Side-chain changes in a minibinder against a Mut7-C RNAse domain-containing protein

The starting design is a helical minibinder of 81 residues, modelled against the helices, loops and a short strand of a Mut7-C RNAse domain-containing protein.

Starting design: NNQNEIILSPKQSRKLMKFLKDELADAKANIKEPGAGMSIQFLKLAIKLLKKGDARLALIVIELMLKYQVGPTEEEIAEVQ

Target: MKLLCDQMLGSLARWLRFMGYDTAYPEPGPDRTLIERARAEDRILLTRDKELAARVPGSVAVRSDVLEEQIREVASKLPLRLVDPLSRCSLCNERLVQVPVDAVDGLVPEGVRSRHREFWKCPSCRRVYWQGSHWDKMVERLGHLDLPRAEGP

The two are predicted to dock like this:
Amino acid sequence: MKLLCDQMLGSLARWLRFMGYDTAYPEPGPDRTLIERARAEDRILLTRDKELAARVPGSVAVRSDVLEEQIREVASKLPLRLVDPLSRCSLCNERLVQVPVDAVDGLVPEGVRSRHREFWKCPSCRRVYWQGSHWDKMVERLGHLDLPRAEGP
Amino acid sequence: NNQNEIILSPKQSRKLMKFLKDELADAKANIKEPGAGMSIQFLKLAIKLLKKGDARLALIVIELMLKYQVGPTEEEIAEVQ
């Protein structure tokens, strides 16, 4: 499932990319440009413009300007799940590339570089990603809460 | 229309809310630690979703926070200052 957000949905686009969705967030332009890109690239258009959404079959109208409500609105219309977390750059939508620690020298704090062996990098903007430093402890603490698992593959 | 809805008991909801608020307080107290700013954003979002009664989406955001940390952008660094 590939997505296209209009210019009013920048924060939503970043969150969808974190979840692993290919989410385009183009420069501002006429509605015709959005519609043509959605069709050409087989993307579901997400827009705050109700009139535009009504003109584009299969699109999703997003009424709220508050991120948590936008996520809930999209989840009510599309089967949102954690597909491939952090496989994409939140700023660029580029696929992240796993890189050795030498490739992140000068791009991350020394404490991060010395404590981690696996890094991912955006080839366009050079933003670096890594696994959380207290991840094991948080998973254990969450496990003690006896919570149901989120639905996923 | 979402058949994968998750409903927490009142006890489960209180425990999860306490956990999230405690983690948020810890992240704020350690704002200089790498990734703390992004953890704060994830935790705030998870808390808001849980307050709205959307436990499934809150748990997804928590799982995302646990999978990866993200280096700050220049904008994100400036917003913390």

The binder's first helix lies along target M138 to L147, while its second and third cover target W15, F18 and the helix bearing E68, I71 and R72. The loop that follows runs beside the target strand R127 to Y129. All structures and binding outcomes here are predictions, with no experiment behind them. Each design is made from and compared with the best so far, the incumbent, and changes always refer to the binder.

1. G71Q replaces a loop glycine whose backbone hydrogen-bonds to target R127 and V128. The design is predicted to bind more tightly and becomes the incumbent. Glutamine keeps the R127 bond but loses that to V128, and binder V61 leaves target W15. The contacts do not explain the gain, though replacing glycine may make the loop less flexible.

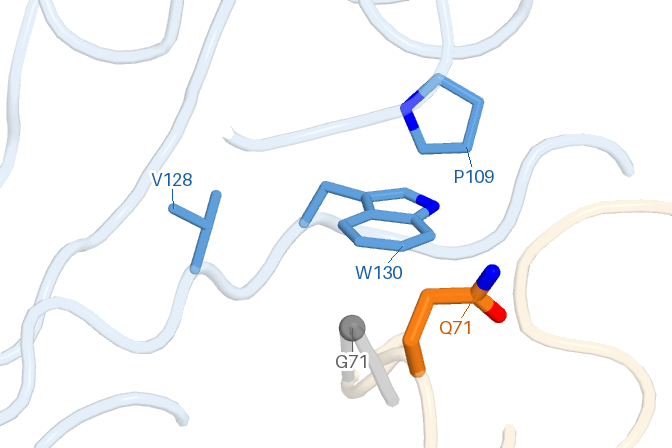
G71Q near target P109, V128 and W130, with the old side chain gray, the new one orange and target residues blue. In every panel, a dashed line is a polar contact in that particular model; the text follows the consensus of the predictions, so the two can differ.

2. L59R puts a charge in the third helix, where leucine only grazes target L147, P148 and A150. Predicted affinity is about the same, and the incumbent stays. Arginine rests against A150, suggesting that this marginal position can accommodate a polar residue.

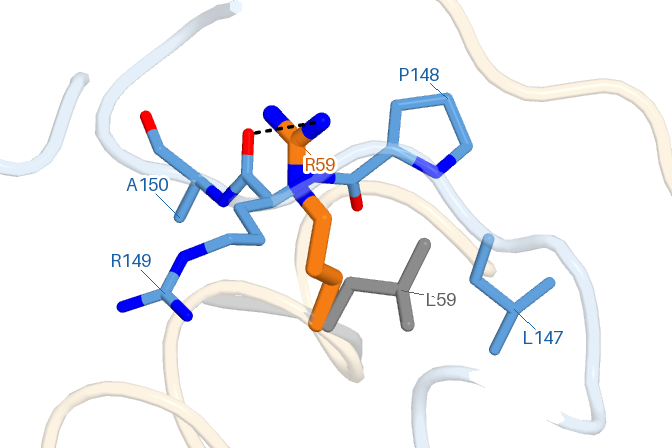
L59R beside target L147, P148, R149 and A150.

3. K67R exchanges a third-helix lysine lying against target L82 and P85. The design is predicted to bind about as well, so lysine is retained. Arginine touches only P85, but its similar charge and long aliphatic stem probably let it serve much the same role.

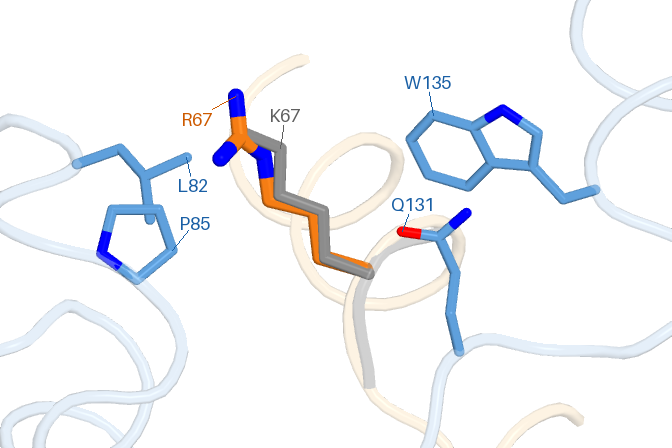
K67R with target L82, P85, Q131 and W135.

4. Y68T removes a loop tyrosine that contacts target F18, P85, L86 and Y129 and hydrogen-bonds to the backbone of F18, L86 and S87. The result is a better predicted binder, and the change is carried forward. Threonine keeps only the packing with F18 and L86; binder V70 gains target F18, while binder L64 loses target M19. A small, branched residue may let the loop settle more comfortably, even without the tyrosine's hydrogen bonds.

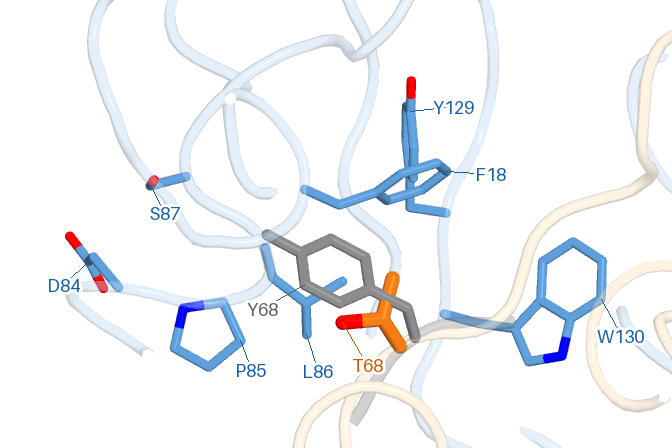
Y68T among target F18, P85, L86, S87 and Y129.

5. K15R/D54E alters a first-helix lysine touching target L145 and a loop aspartate salt-bridged to target R72. Predicted affinity is essentially unchanged, and neither change is kept. Both new residues retain those partners, as might be expected when charge is conserved, although binder L49 loses contact with R72.

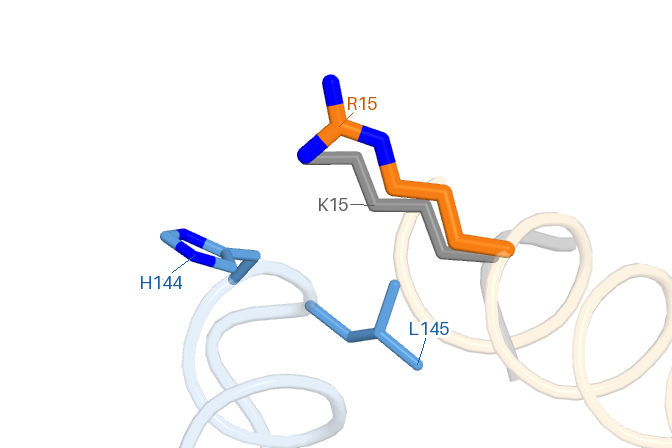
K15R next to target H144 and L145.

6. L8F/L45R replaces a loop leucine resting on target P148 and a second-helix leucine set against target W15, E68 and I71. This design is predicted to bind more weakly and is dropped. Phenylalanine still meets P148. Arginine keeps the leucine's partners and adds target L67 and a salt bridge to E68, while binder K52 loses its packing with target E69. Burying a charge beside W15 and I71 may cost more than the bridge returns, but neither change is tested alone.

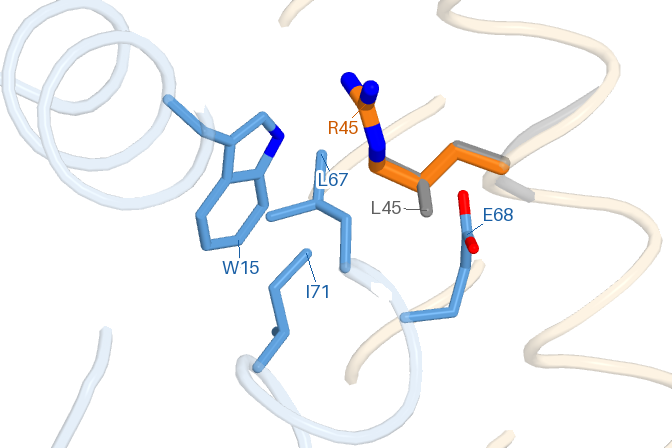
L45R against target W15, L67, E68 and I71.

7. D26E lengthens a first-helix aspartate that has no lasting contact with the target. The design is a comparable predicted binder, and the incumbent stands. Glutamate finds no stable partner either, which probably accounts for the result.

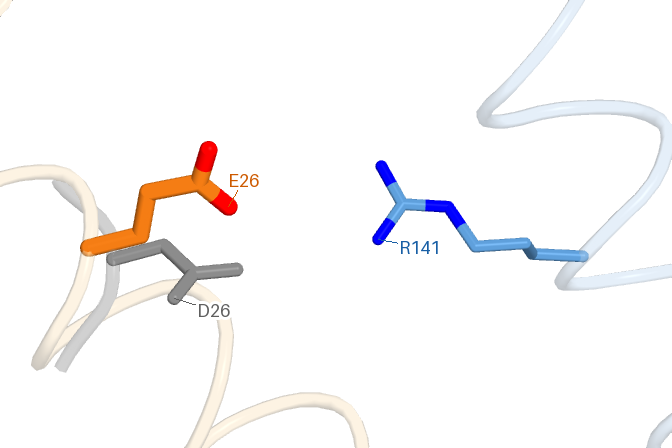
D26E and target R141.

8. G37I/V61I places isoleucine at a second-helix glycine without persistent target contact and at a third-helix valine touching target W15. Predicted affinity is higher, and both changes pass into the incumbent. Binder I37 makes no lasting contact, and I61 merely brushes target W15 and M19. Elsewhere, binder L45 reaches target L67 and binder Q71 restores the backbone bond to target V128, while binder T68, E75 and E79 lose target F18, R14 and S11, respectively. A steadier helix or adjusted packing could be responsible; neither change can be credited separately.

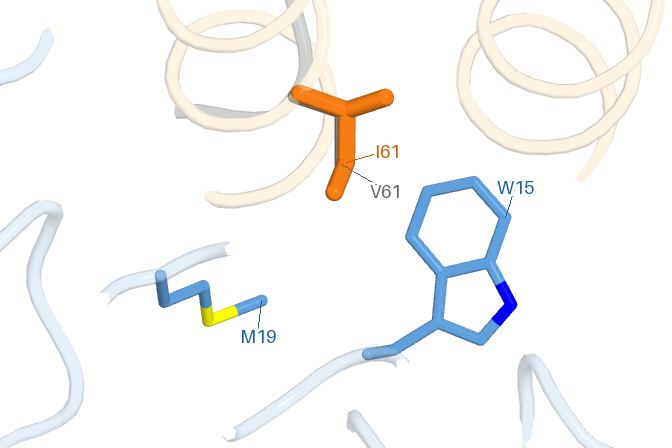
V61I beside target W15 and M19.

9. L66F enlarges a third-helix leucine in contact with target W135 and M138. The design is predicted to bind no better or worse, and leucine stays. Phenylalanine keeps M138 and trades W135 for target L142, and its backbone bonds to that of target G132 and S133. These gains and losses may cancel.

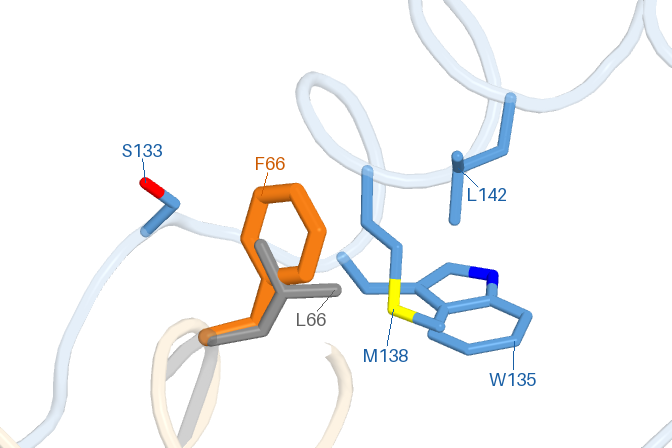
L66F with target S133, W135, M138 and L142.

10. L59F substitutes an aromatic ring for the leucine that now lies against target A150. With predicted affinity about level, the change is set aside. The ring meets target L147 instead, and binder I60 gains target M19, but binder L8 and K15 lose target L147 and L145, respectively. As with arginine, the position appears permissive.

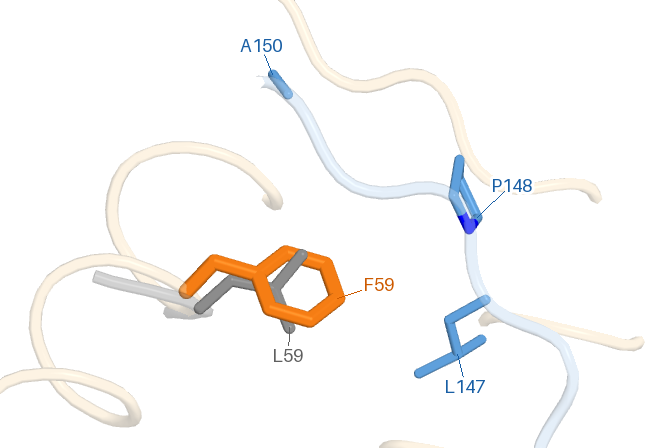
L59F near target L147, P148 and A150.

11. I6M/D54W changes two loop residues, an isoleucine on target P148 and the aspartate paired with target R72. The design is predicted to bind similarly and is not adopted. Methionine keeps P148, while tryptophan spreads over target E68, E69 and R72. Among other shifts, binder E33 forms a salt bridge with target R115 and binder L49 leaves R72. The new contacts may compensate for the aspartate's lost bridge.

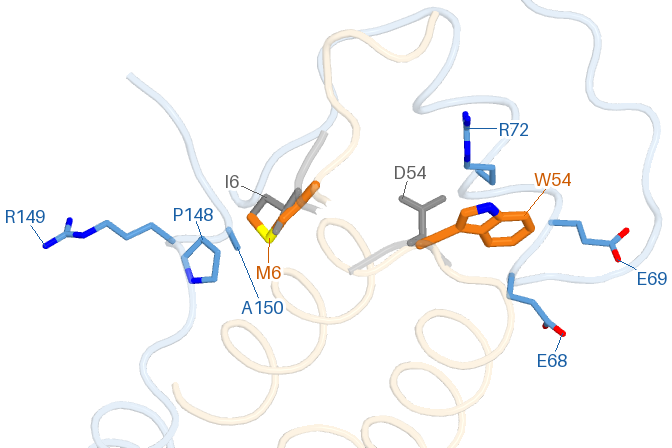
I6M/D54W with target E68, E69, R72, P148, R149 and A150.

12. E23R/L57F reverses the charge of a first-helix glutamate bridged to target R141 and enlarges a third-helix leucine touching target I71, R72 and A75. Predicted affinity hardly differs, so the incumbent remains. Arginine lies against target M138, close to the like charge of R141, and phenylalanine exchanges R72 for target M19 and L80. Added hydrophobic packing might offset the repulsion, or both effects may be small.

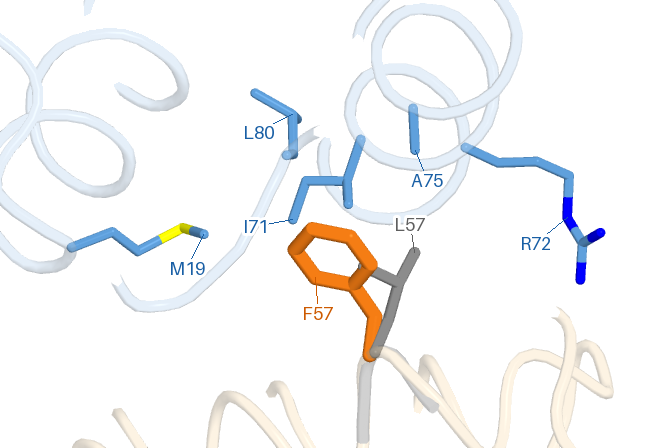
L57F among target M19, I71, R72, A75 and L80.

13. N1D puts an acid in place of the terminal asparagine, which touches target S76 and hydrogen-bonds to its backbone. The design is a similar predicted binder and is not kept. Aspartate holds no stable contact, implying that the terminal bond contributes little.

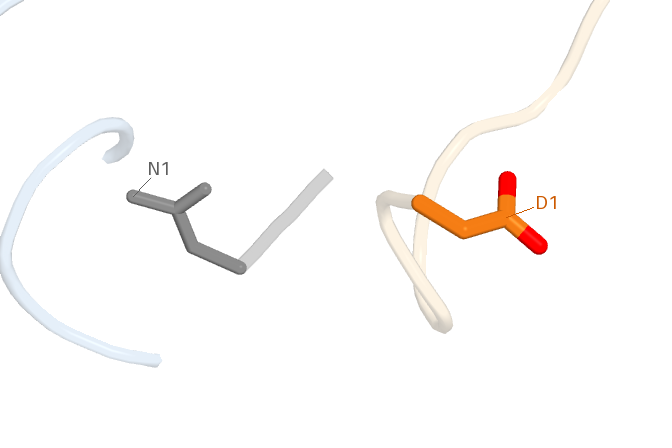
N1D, with the old binder laid onto the new pose and no target residue close enough to draw.

14. E74P introduces proline at a fourth-helix glutamate with no regular target partner. Predicted affinity stays much as it was, and glutamate is retained. Proline likewise has no partner, although binder T68 regains target F18. The site is probably too peripheral to matter much.

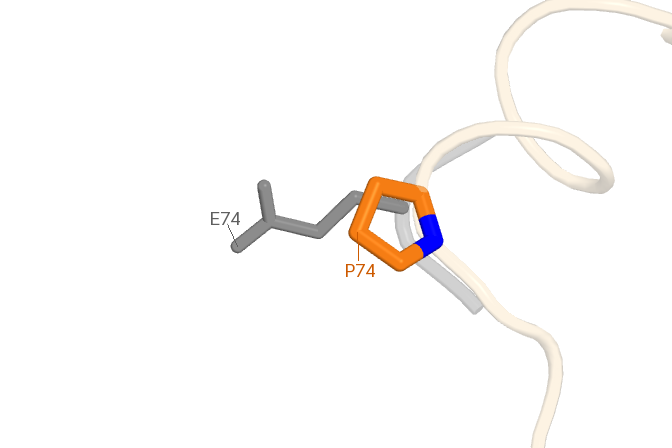
E74P, with no target residue near enough to be shown.

15. Q12Y/K52Y replaces a first-helix glutamine that touches target L147 and bonds to the backbone of D146, and a second-helix lysine that touches target R72 and bridges to E69. The design is predicted to bind about as tightly, leaving the incumbent in place. Binder Y12 covers target L147 and P148, while binder I6 loses P148. Binder Y52 lies across target E68, E69 and R72 and hydrogen-bonds to E69. Ring packing may substitute for the lost polar interactions.

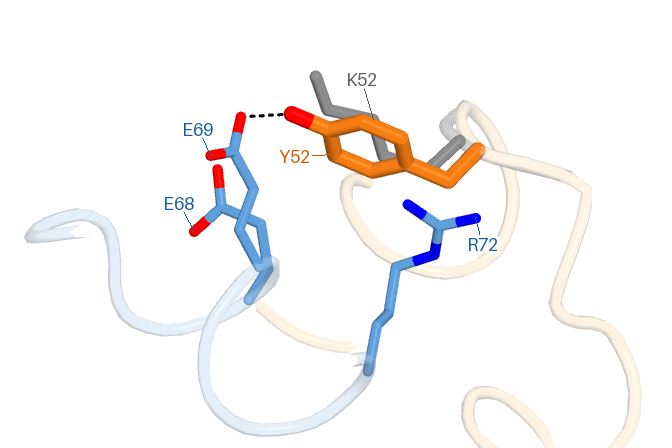
K52Y against target E68, E69 and R72.

16. Q69M exchanges a loop glutamine that rests on target W130 and pairs with its backbone. Predicted affinity is effectively the same, and the change is not taken up. Methionine preserves both interactions, though binder L8 and M38 lose target L147 and F18, respectively. Backbone pairing probably matters more here than side-chain polarity.

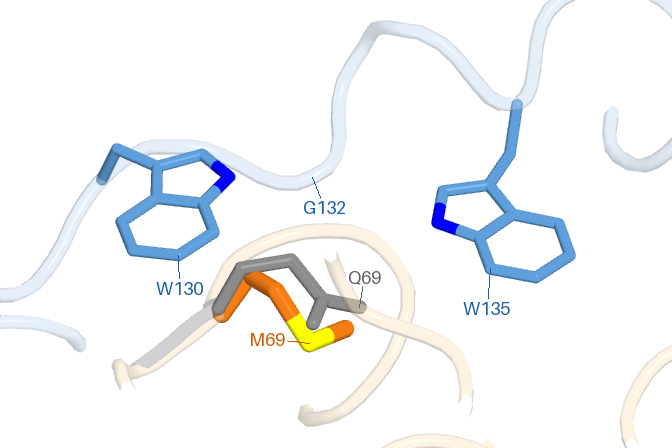
Q69M beside target W130, G132 and W135.

The best design overall is design 8, which carries G37I/V61I/Y68T/G71Q. It is predicted to bind far more tightly than the start, and its interface is modelled with confidence.

Final design: NNQNEIILSPKQSRKLMKFLKDELADAKANIKEPGAIMSIQFLKLAIKLLKKGDARLALIIIELMLKTQVQPTEEEIAEVQ

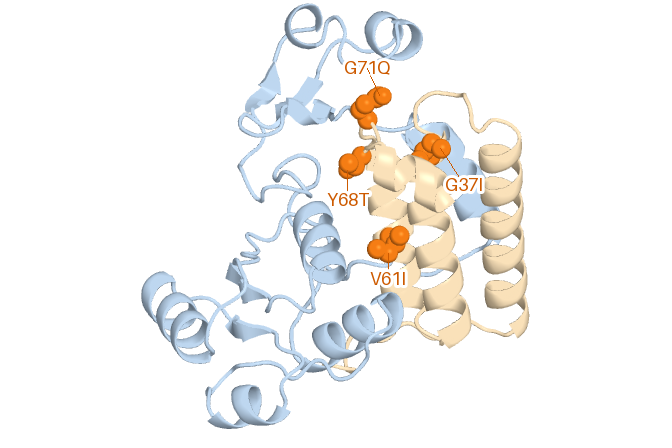
The final complex, with the target pale blue, the binder pale orange and side chains that differ from the start as orange spheres.

The predictions favor a binder with broad hydrophobic contact. Binder F42, L45 and L64 cover target W15 and its neighbours, binder L57 meets target I71 and A75, and binder F19 and L66 flank target M138, although several of these positions are never varied. Salt bridges from binder E23, K52 and D54 to target R141, E69 and R72 appear replaceable in paired changes that add other packing.

Along the target strand, the predictions favor backbone hydrogen bonds from binder positions 69 and 71, with glutamine over glycine at 71 and a small threonine over tyrosine at 68. Isoleucines at binder 37 and 61 are favored as a pair. The combination to avoid is L8F/L45R, plausibly because position 45 needs a nonpolar side chain. Larger aromatic residues at binder 59 or 66 rearrange contacts without raising predicted affinity.